An aspartate in a loop of the target, a GAF domain-containing protein from Pelagicoccus, drew a cluster of hydroxyl groups from the starting antibody Fv. All structures and outcomes described here were computed, and none was tested by experiment.

Target sequence: MNENYLPTDSSVLNDPKRLEAIANLGLFSEEVRKSLDGITERAAVRFNLPVSLVTAVLHDTQFFVSSYGLEAGWLADARGTPIEWSFCRFAVEERREFVVGVPGAEERVRGNPLVTEGLIGCYAGVPLISTSGNALGTLCVIGPKVRVFAEDEIQELKRLGEMAVREIERLAQLGN

Starting Fv: VH: EVQLVESGGGLVQPGGSLRLSCAASGFTSFLNAFHWVRQAPGKGLEWVAAISVYSGSTYYADSVKGRFTISADTSKNTAYLQMNSLRAEDTAVYYCSRYDYAEGTAVWGQGTLVTVSS VL: DIQMTQSPSSLSASVGDRVTITCRASQDIRRSLAWYQQKPGKAPKLLIYSASRLASGVPSRFSGSRSGTDFTLTISSLQPEDFATYYCQQSNSYPYTFGQGTKVEIK

Predicted starting complex, target first:
């Protein structure tokens, strides 16, 4: 019945104010990527997981603003995915962490190609909320096997997410 | 059990062609890239080519561009290296390599020898 | 292309010694650096990936570190089975490139 590809009509993802805020932050610059690479590395190391991303979540795609571990793993040349494959969209839509220790048990993602192809066996993501209140995307960590995420780990991921937002906004001000 | 098996090596004259195969089995992630790496006798490792199964994109070392073509058949979980216009300096053991994401390590075949000689 | 300059090209050491091999990238490669061990007649074996992450089944005497574009493989206490040639490889951008190798001989 349902396909992973089903079109998305999320009012949050399609919000023009949110999309404009994302466009104005200059997220695709090399300077932003380099600034965020330290944060994705810290997240991956803290969780002892192979992958961490900062994503920008648009209405039809998600982009990898910073990545750690993709070149050694599953999407060596990826710049993003279609929105239908995004776990991060749920953190953005709900404006809270999205934590999936067992993707096969989570109805919204169990049919996702990244799960069925063995690329996401666990996921934790926190939304990146700008000072103007827009959810831009996530900081997340990903691994190939099921996992329990402890509360202190999630709180640290939230702190790292706040650092990422500060860096993004600092660099956007300097470019003005 | 995760395994890579290369085949198709042999003796060929300069200007000739060969096609190498790399058959993969036991991987739980099927989107990882295939890589070809070669080693000339007594020399170091040289990366040759890769194909991203995710995007279908192909990449080549400058030394082989225009002469070698990498491809993959996802239904057979197999990558191929078509080698044309072979030169003596292409003589090497050719390895196929792929990352095993689930186990956090790289898998290599045992290699197949290509000898380009008159 | 990103050049990987590895040093030394060879070394001799005794069992129990601390051994350090370095690799310098010609430009920023983030942490996309692997270390491989190769014994004569065998395929390379992954030791370290992402600059410092130990591959499955690799003894803890092996470690990797990064300082900018300088990368280090350390063997804390050399064992007889560590006689091999060691290669670094960058995977930050295509074409991927290897260092020229370091041959480690056990005295």
């Amino acid at each position: 019945m349902n396909e992973n590809y089903l079109p998305t009509d999320s009012s949050v993802l399609n919000d023009p104010k949110r999309l404009e805020a994302i466009a104005n932050l200059g997220l695709f610059s090399e300077e932003v990527r380099k600034s965020l690479d330290g944060i994705t590395e810290r997240a991956a190391v803290r969780f002892n997981l192979p992958v961490s991303l900062v994503t920008a979540v648009l209405h039809d795609t998600q982009f990898f603003v910073s990545s750690y571990g993709l070149e050694a793993g599953w999407l060596a040349d990826a710049r993003g995915t279609p929105i239908e494959w995004s776990f991060c969209r749920f953190a953005v839509e709900e404006r809270r962490e999205f934590v999936v220790g067992v993707p096969g048990a989570e109805e919204r993602v169990r049919g996702n190609p990244l799960v069925t192809e063995g690329l996401i066996g666990c996921y934790a993501g926190v939304p990146l909320i700008s000072t103007s209140g827009n959810a831009l995307g996530t900081l997340c960590v990903i691994g190939p096997k099921v996992r329990v995420f402890a509360e202190d780990e999630i709180q640290e991921l939230k702190r790292l997410g706040e650092m990422a937002v500060r860096e993004i906004e600092r660099l956007a001000q300097l470019g003005n | 059990e995760v395994q890579l098996v290369e085949s198709g090596g042999g003796l060929v004259q300069p200007g000739g062609s060969l096609r190498l195969s790399c058959a993969a089995s036991g991987f739980t992630s099927f989107l990882n890239a295939f890589h070809w790496v070669r080693q000339a006798p007594g020399k170091g490792l040289e990366w040759v080519a890769a194909i991203s199964v995710y995007s279908g994109s192909t990449y080549y070392a400058d030394s082989v561009k225009g002469r070698f073509t990498i491809s993959a058949d996802t239904s057979k979980n197999t990558a191929y290296l078509q080698m044309n216009s072979l030169r003596a300096e292409d003589t090497a053991v050719y390895y196929c390599s792929r990352y095993d994401y689930a186990e956090g390590t790289a898998v290599w075949g045992q290699g197949t020898l290509v000898t380009v000689s008159s | 292309d990103i050049q990987m300059t590895q040093s030394p090209s060879s070394l001799s050491a005794s069992v129990g010694d601390r051994v350090t091999i370095t690799c310098r990238a010609s430009q920023d490669i983030r942490r996309s650096l692997a270390w491989y061990q190769q014994k004569p007649g065998k395929a390379p074996k992954l030791l370290i990936y992402s600059a410092s992450r130990l591959a499955s089944g690799v003894p803890s005497r092996f470690s990797g570190s990064r300082s900018g574009t300088d990368f280090t493989l350390t063997i804390s206490s050399l064992q007889p089975e560590d006689f091999a040639t060691y290669y670094c490889q960058q995977s930050n951008s295509y074409p991927y490139t290897f260092g020229q190798g370091t041959k480690v001989e056990i005295k």

Numbering is sequential along each chain; binder residues are marked VH or VL, and unmarked residues belong to the target. The aspartate, D77, accepted hydrogen bonds from VH S52, S55 and Y59 in CDR-H2. CDR-H3 lay against A72 and a largely nonpolar patch around P50, W74 and L119, while CDR-L1 faced R33, E41, Y68 and E71. Each mutant was compared with the baseline, the best design up to that point.

The first mutant, VH Y99W/Y101F in CDR-H3, was a poorer predicted binder. VH W99 added contact with G73 and a hydrogen bond to the A72 backbone. VH F101 stayed against P50 and W74 but lost the tyrosine's packing and backbone hydrogen bond at L119. Neither substitution could be blamed individually.

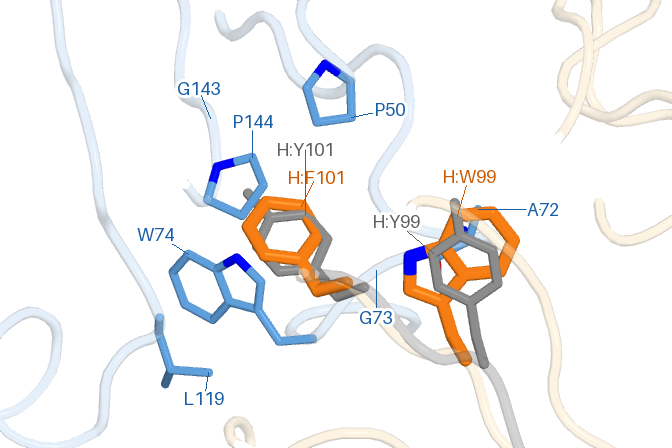
VH Y99W/Y101F near target P50, A72, W74 and L119, with old side chains in gray, new ones in orange and target residues in blue. These views use one predicted model apiece and draw its polar contacts as dashes; the discussion ignores those that don't recur across predictions.

With VH Y99M, predicted affinity decreased sharply. The tyrosine had rested on A72, whereas the methionine mutant could not be placed reliably on the target. A flexible chain may be a poor substitute for a flat ring here.

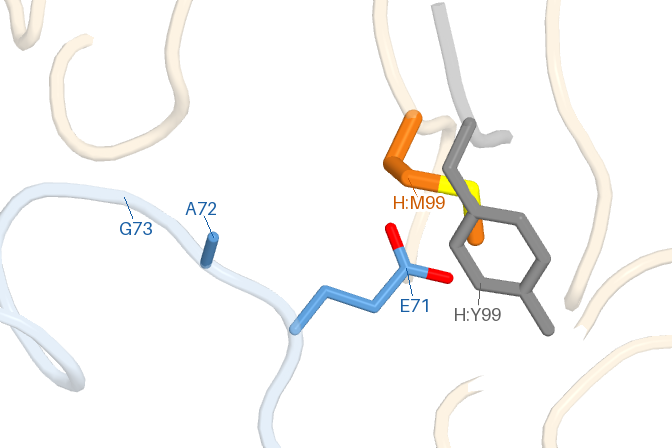
VH Y99M beside target E71, A72 and G73.

VH F30S/VL R31Y was computed to be favorable and became the baseline. In CDR-H1, a phenylalanine that only grazed E117 gave way to a serine that hydrogen-bonded to it. In CDR-L1, the tyrosine gave up the salt bridge to E41 but kept the packing against E41 and Y68, and both it and VL R30 bonded to the S67 backbone. Either substitution, or both, could account for the gain.

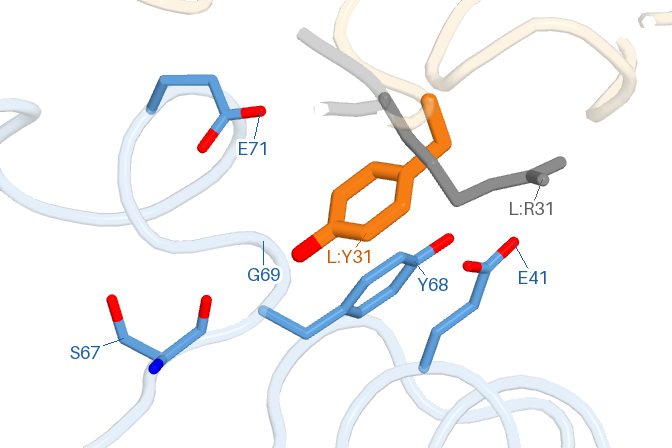
VL R31Y with target E41, S67 and Y68.

The predicted effect of VH S52K/VL R30M was strongly negative, and no dependable pose emerged. The serine had bonded to D77; the arginine, although close to the like-charged R33, had paired with D37 and bonded to the S67 backbone. Lysine may be too long for the serine's place, and methionine cannot form a salt bridge, but these effects were not separated.

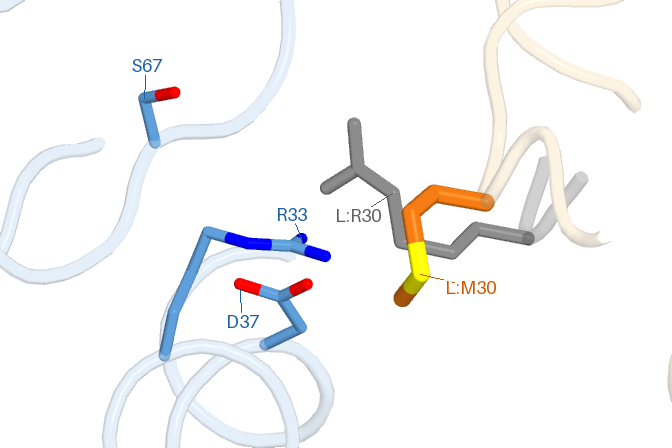
VL R30M near target R33, D37 and S67.

VH Y59H left predicted affinity essentially unchanged, so the tyrosine was kept. Histidine made no lasting contact, and the bonds to D77 from this position and VH S55 disappeared, along with some CDR-H3 packing. The contacts did not explain this tolerance.

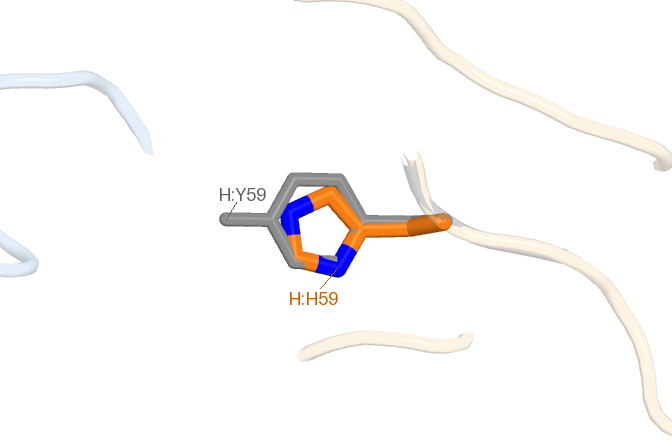
VH Y59H, with the old binder laid onto the new pose and no target residue close enough to draw.

VH Y59L was inferior by the score. Leucine also gave up the bond to D77 without settling against the target. Since histidine had been tolerated, the missing bond alone was an unlikely cause; the position may prefer a polar ring.

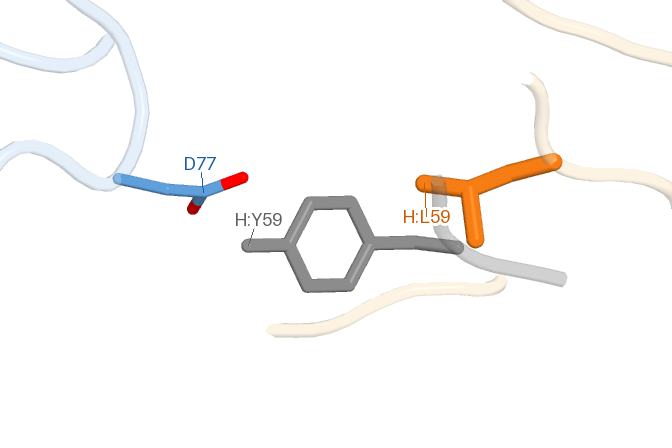
VH Y59L and target D77.

VH Y54E, in CDR-H2, was computed to be highly unfavorable. The tyrosine had lain against L75 and W85, which glutamate scarcely reached. VH S52 and S55 lost their bonds to D77, and the VL contacts at E71 rearranged. A carboxylate probably suited neither the hydrophobic surface nor the nearby aspartate.

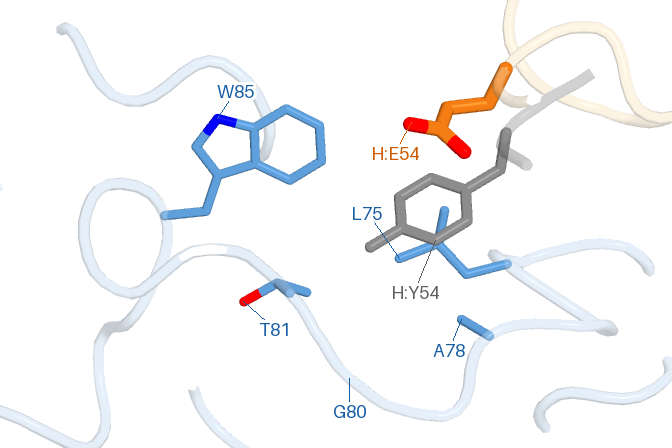
VH Y54E with target L75, A78 and W85.

Predicted affinity increased with VH Y99F, which was carried forward. The ring's own contact shrank from packing on A72 and G73 to a light touch on A72. Elsewhere, VH Y101 reached V51, the VH S30 backbone bonded to E117, and VL S50 replaced VL S32 as the partner of E71. Removing the hydroxyl while keeping the ring may have let the surrounding loops settle.

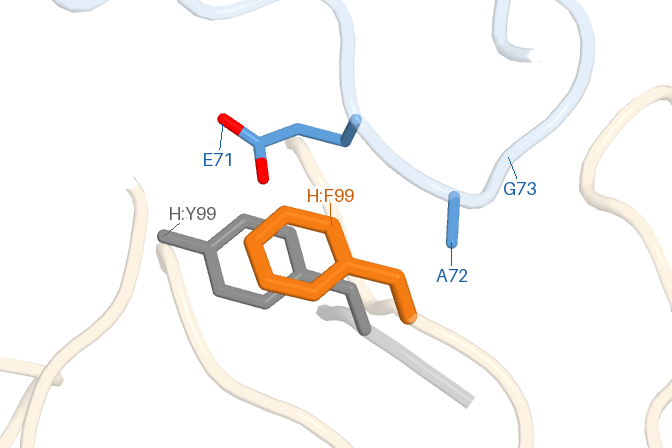
VH Y99F beside target E71, A72 and G73.

VH S57N, in CDR-H2, had a neutral predicted effect and was not retained. Both side chains merely brushed D77, suggesting a peripheral position. VH Y54 gained a bond to the G80 backbone, while VL R30 lost one to S67.

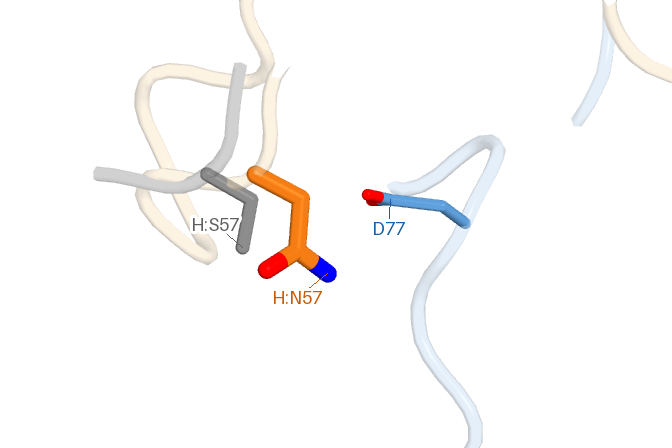
VH S57N and target D77.

VL R53Y, in CDR-L2, gave a much poorer predicted binder. Tyrosine preserved the packing on L49 and P50 but not the arginine's hydrogen bond to the L49 backbone, and CDR-L1 lost links to R33 and S67. Packing alone seemed insufficient where a long, flexible donor had reached the main chain.

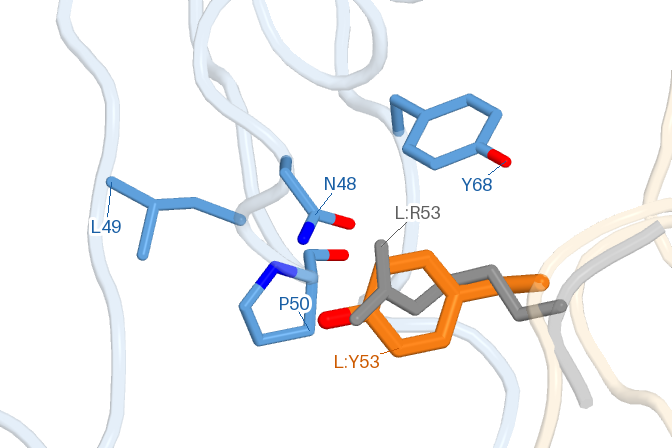
VL R53Y near target N48, L49 and P50.

For VL Y31H/S50G, the predicted effect was markedly negative. Histidine still met Y68 but lost the tyrosine's packing and backbone bond at S67. Glycine, in CDR-L2, lost the serine's bonds to Y68 and E71 and hardly contacted Y68. Together, the smaller residues probably loosened the hold on this strand.

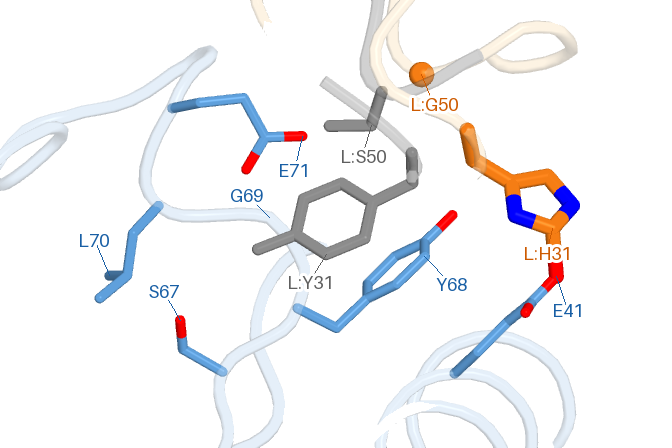
VL Y31H/S50G facing target S67, Y68 and E71.

VH A33F/Y101L was far inferior by the score. Where the CDR-H1 alanine had just skimmed G73, phenylalanine pressed against W74, A76 and D77, and VH S52 lost its bond to D77. Leucine retained P50 and P144 but not V51 or L119. Crowding near the aspartate, poorer filling of the nonpolar patch, or both may have been responsible.

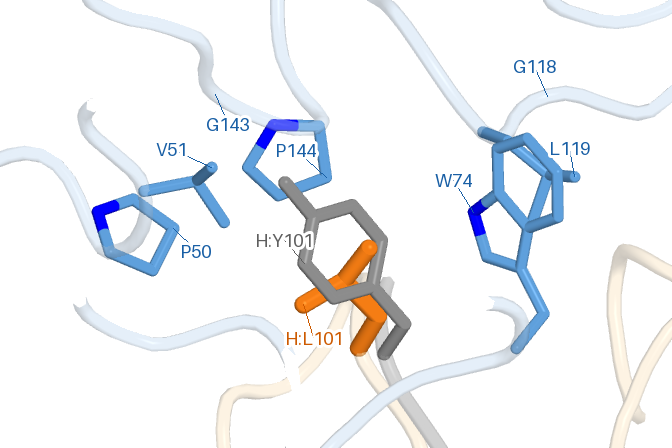
VH Y101L among target P50, V51, L119 and P144.

VH S30R made no appreciable difference to predicted affinity, and serine stayed. Arginine replaced the side-chain hydrogen bond to E117 with a salt bridge and kept the backbone bond. Either polar partner apparently satisfied this glutamate.

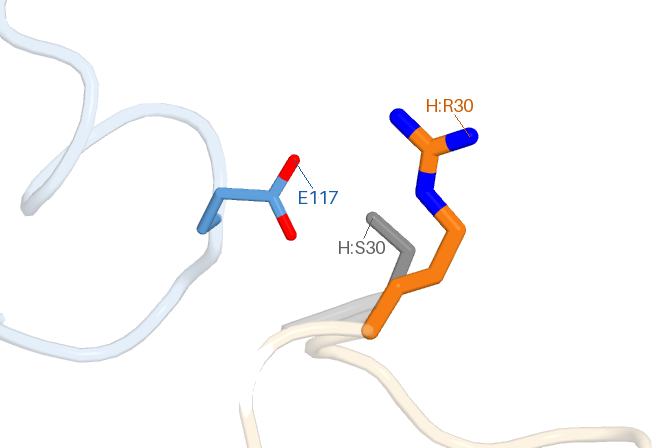
VH S30R and target E117.

Predicted affinity decreased steeply with VL S50Y/Y94K. VL Y50 traded the serine's contacts with Y68 and E71 for packing and backbone bonds at G69 and L70. In CDR-L3, lysine turned a marginal contact with D77 into a salt bridge, but VH S52 and S55 lost their bonds to that residue. The lysine may have competed for D77, or the larger ring may have shifted the Fv.

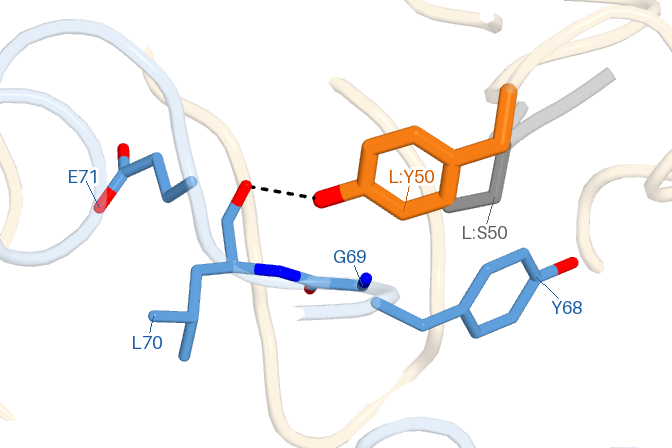
VL S50Y with target Y68, G69, L70 and E71.

VH Y101F, made alone, was a better predicted binder and became the baseline. Phenylalanine kept P50, V51, L119 and P144 and added W74 and G143. VH N32 and F99 engaged G73 and VH Y54 bonded to the G80 backbone, although some polar contacts of CDR-H1 and CDR-L1 were lost. A ring without a hydroxyl seemed to fit this patch more closely. The first mutant's decline may therefore have arisen from VH W99, though the background differed.

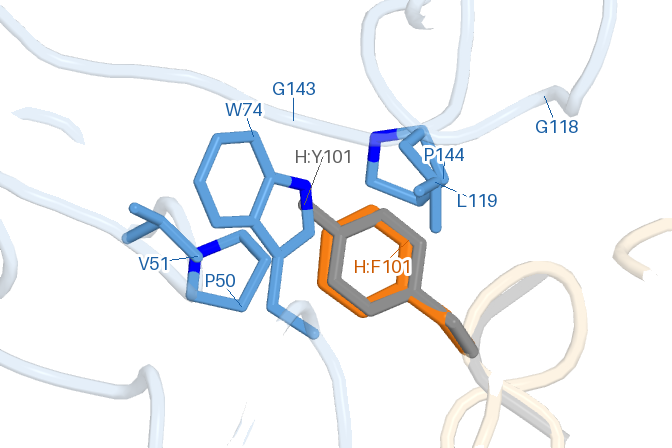
VH Y101F among target P50, V51, W74, L119, G143 and P144.

The reversion VL Y31R was computed to be strongly unfavorable. Arginine formed salt bridges with D37 and E41 and a hydrogen bond to T40, but gave up the tyrosine's packing on S67 and its bond to the Y68 backbone. The framework residue VL R66 also lost its salt bridge to E41. With VL R30 and R66 already serving these acids, another cation was perhaps worth less than a ring lying along the strand.

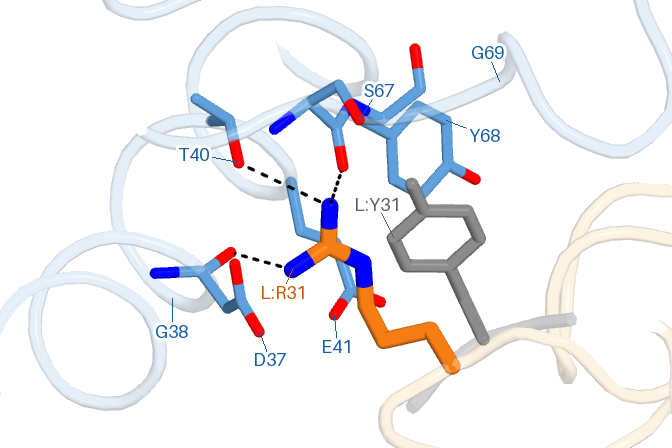
VL Y31R near target D37, T40, E41, S67 and Y68.

The predicted effect of VH L31R, in CDR-H1, was negative. Leucine had touched L75, E117 and L119; arginine paired with E117 but left both leucines, and VH N32 and F99 lost contact with G73. The salt bridge apparently did not repay the lost hydrophobic packing.

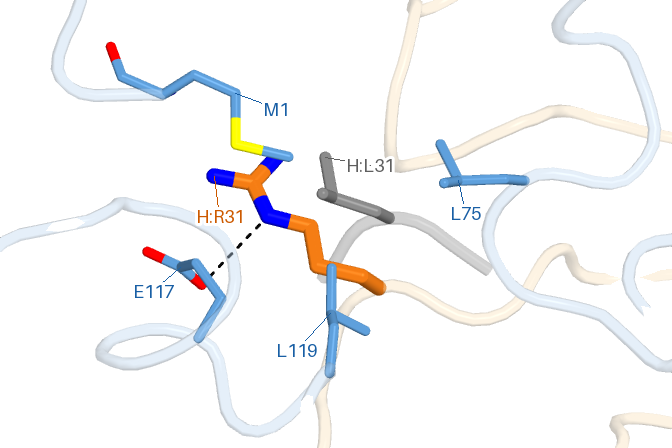
VH L31R with target L75, E117 and L119.

The best design carried VH F30S/Y99F/Y101F and VL R31Y. It was a far better predicted binder than the starting Fv, and its interface was modelled with confidence.

Final Fv: VH: EVQLVESGGGLVQPGGSLRLSCAASGFTSSLNAFHWVRQAPGKGLEWVAAISVYSGSTYYADSVKGRFTISADTSKNTAYLQMNSLRAEDTAVYYCSRFDFAEGTAVWGQGTLVTVSS VL: DIQMTQSPSSLSASVGDRVTITCRASQDIRYSLAWYQQKPGKAPKLLIYSASRLASGVPSRFSGSRSGTDFTLTISSLQPEDFATYYCQQSNSYPYTFGQGTKVEIK

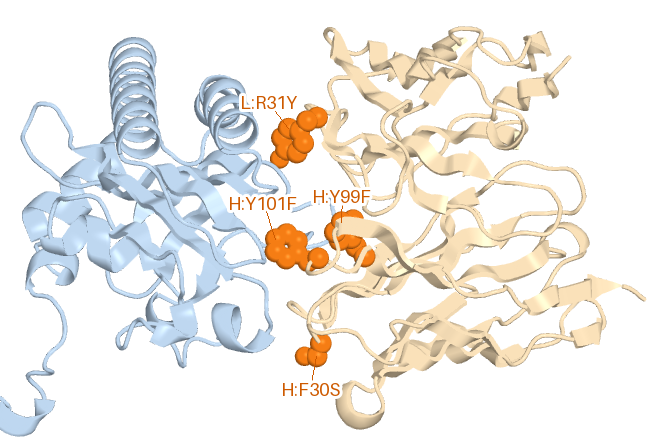
The final complex, with the target in pale blue, the binder in pale orange and side chains that differ from the start as orange spheres.

Overall, the predictions favored well-fitted rings and nonpolar side chains: phenylalanine at VH 101 in the P50, W74 and L119 patch, phenylalanine at VH 99 over A72 and G73, tyrosine at VH 54 against L75 and W85, leucine at VH 31 across L75 and L119, and tyrosine at VL 31 along S67 and Y68. Among polar positions, they favored arginine at VL 53 near N48 and L49, and accepted serine or arginine at VH 30 and tyrosine or histidine at VH 59. Serines at VH 52 and VL 50 and arginine at VL 30 also appeared worth keeping, although they were changed only in pairs. The predictions disfavored aliphatic replacements for rings, added bulk or charge around D77, and salt bridges gained at the expense of hydrophobic or aromatic packing.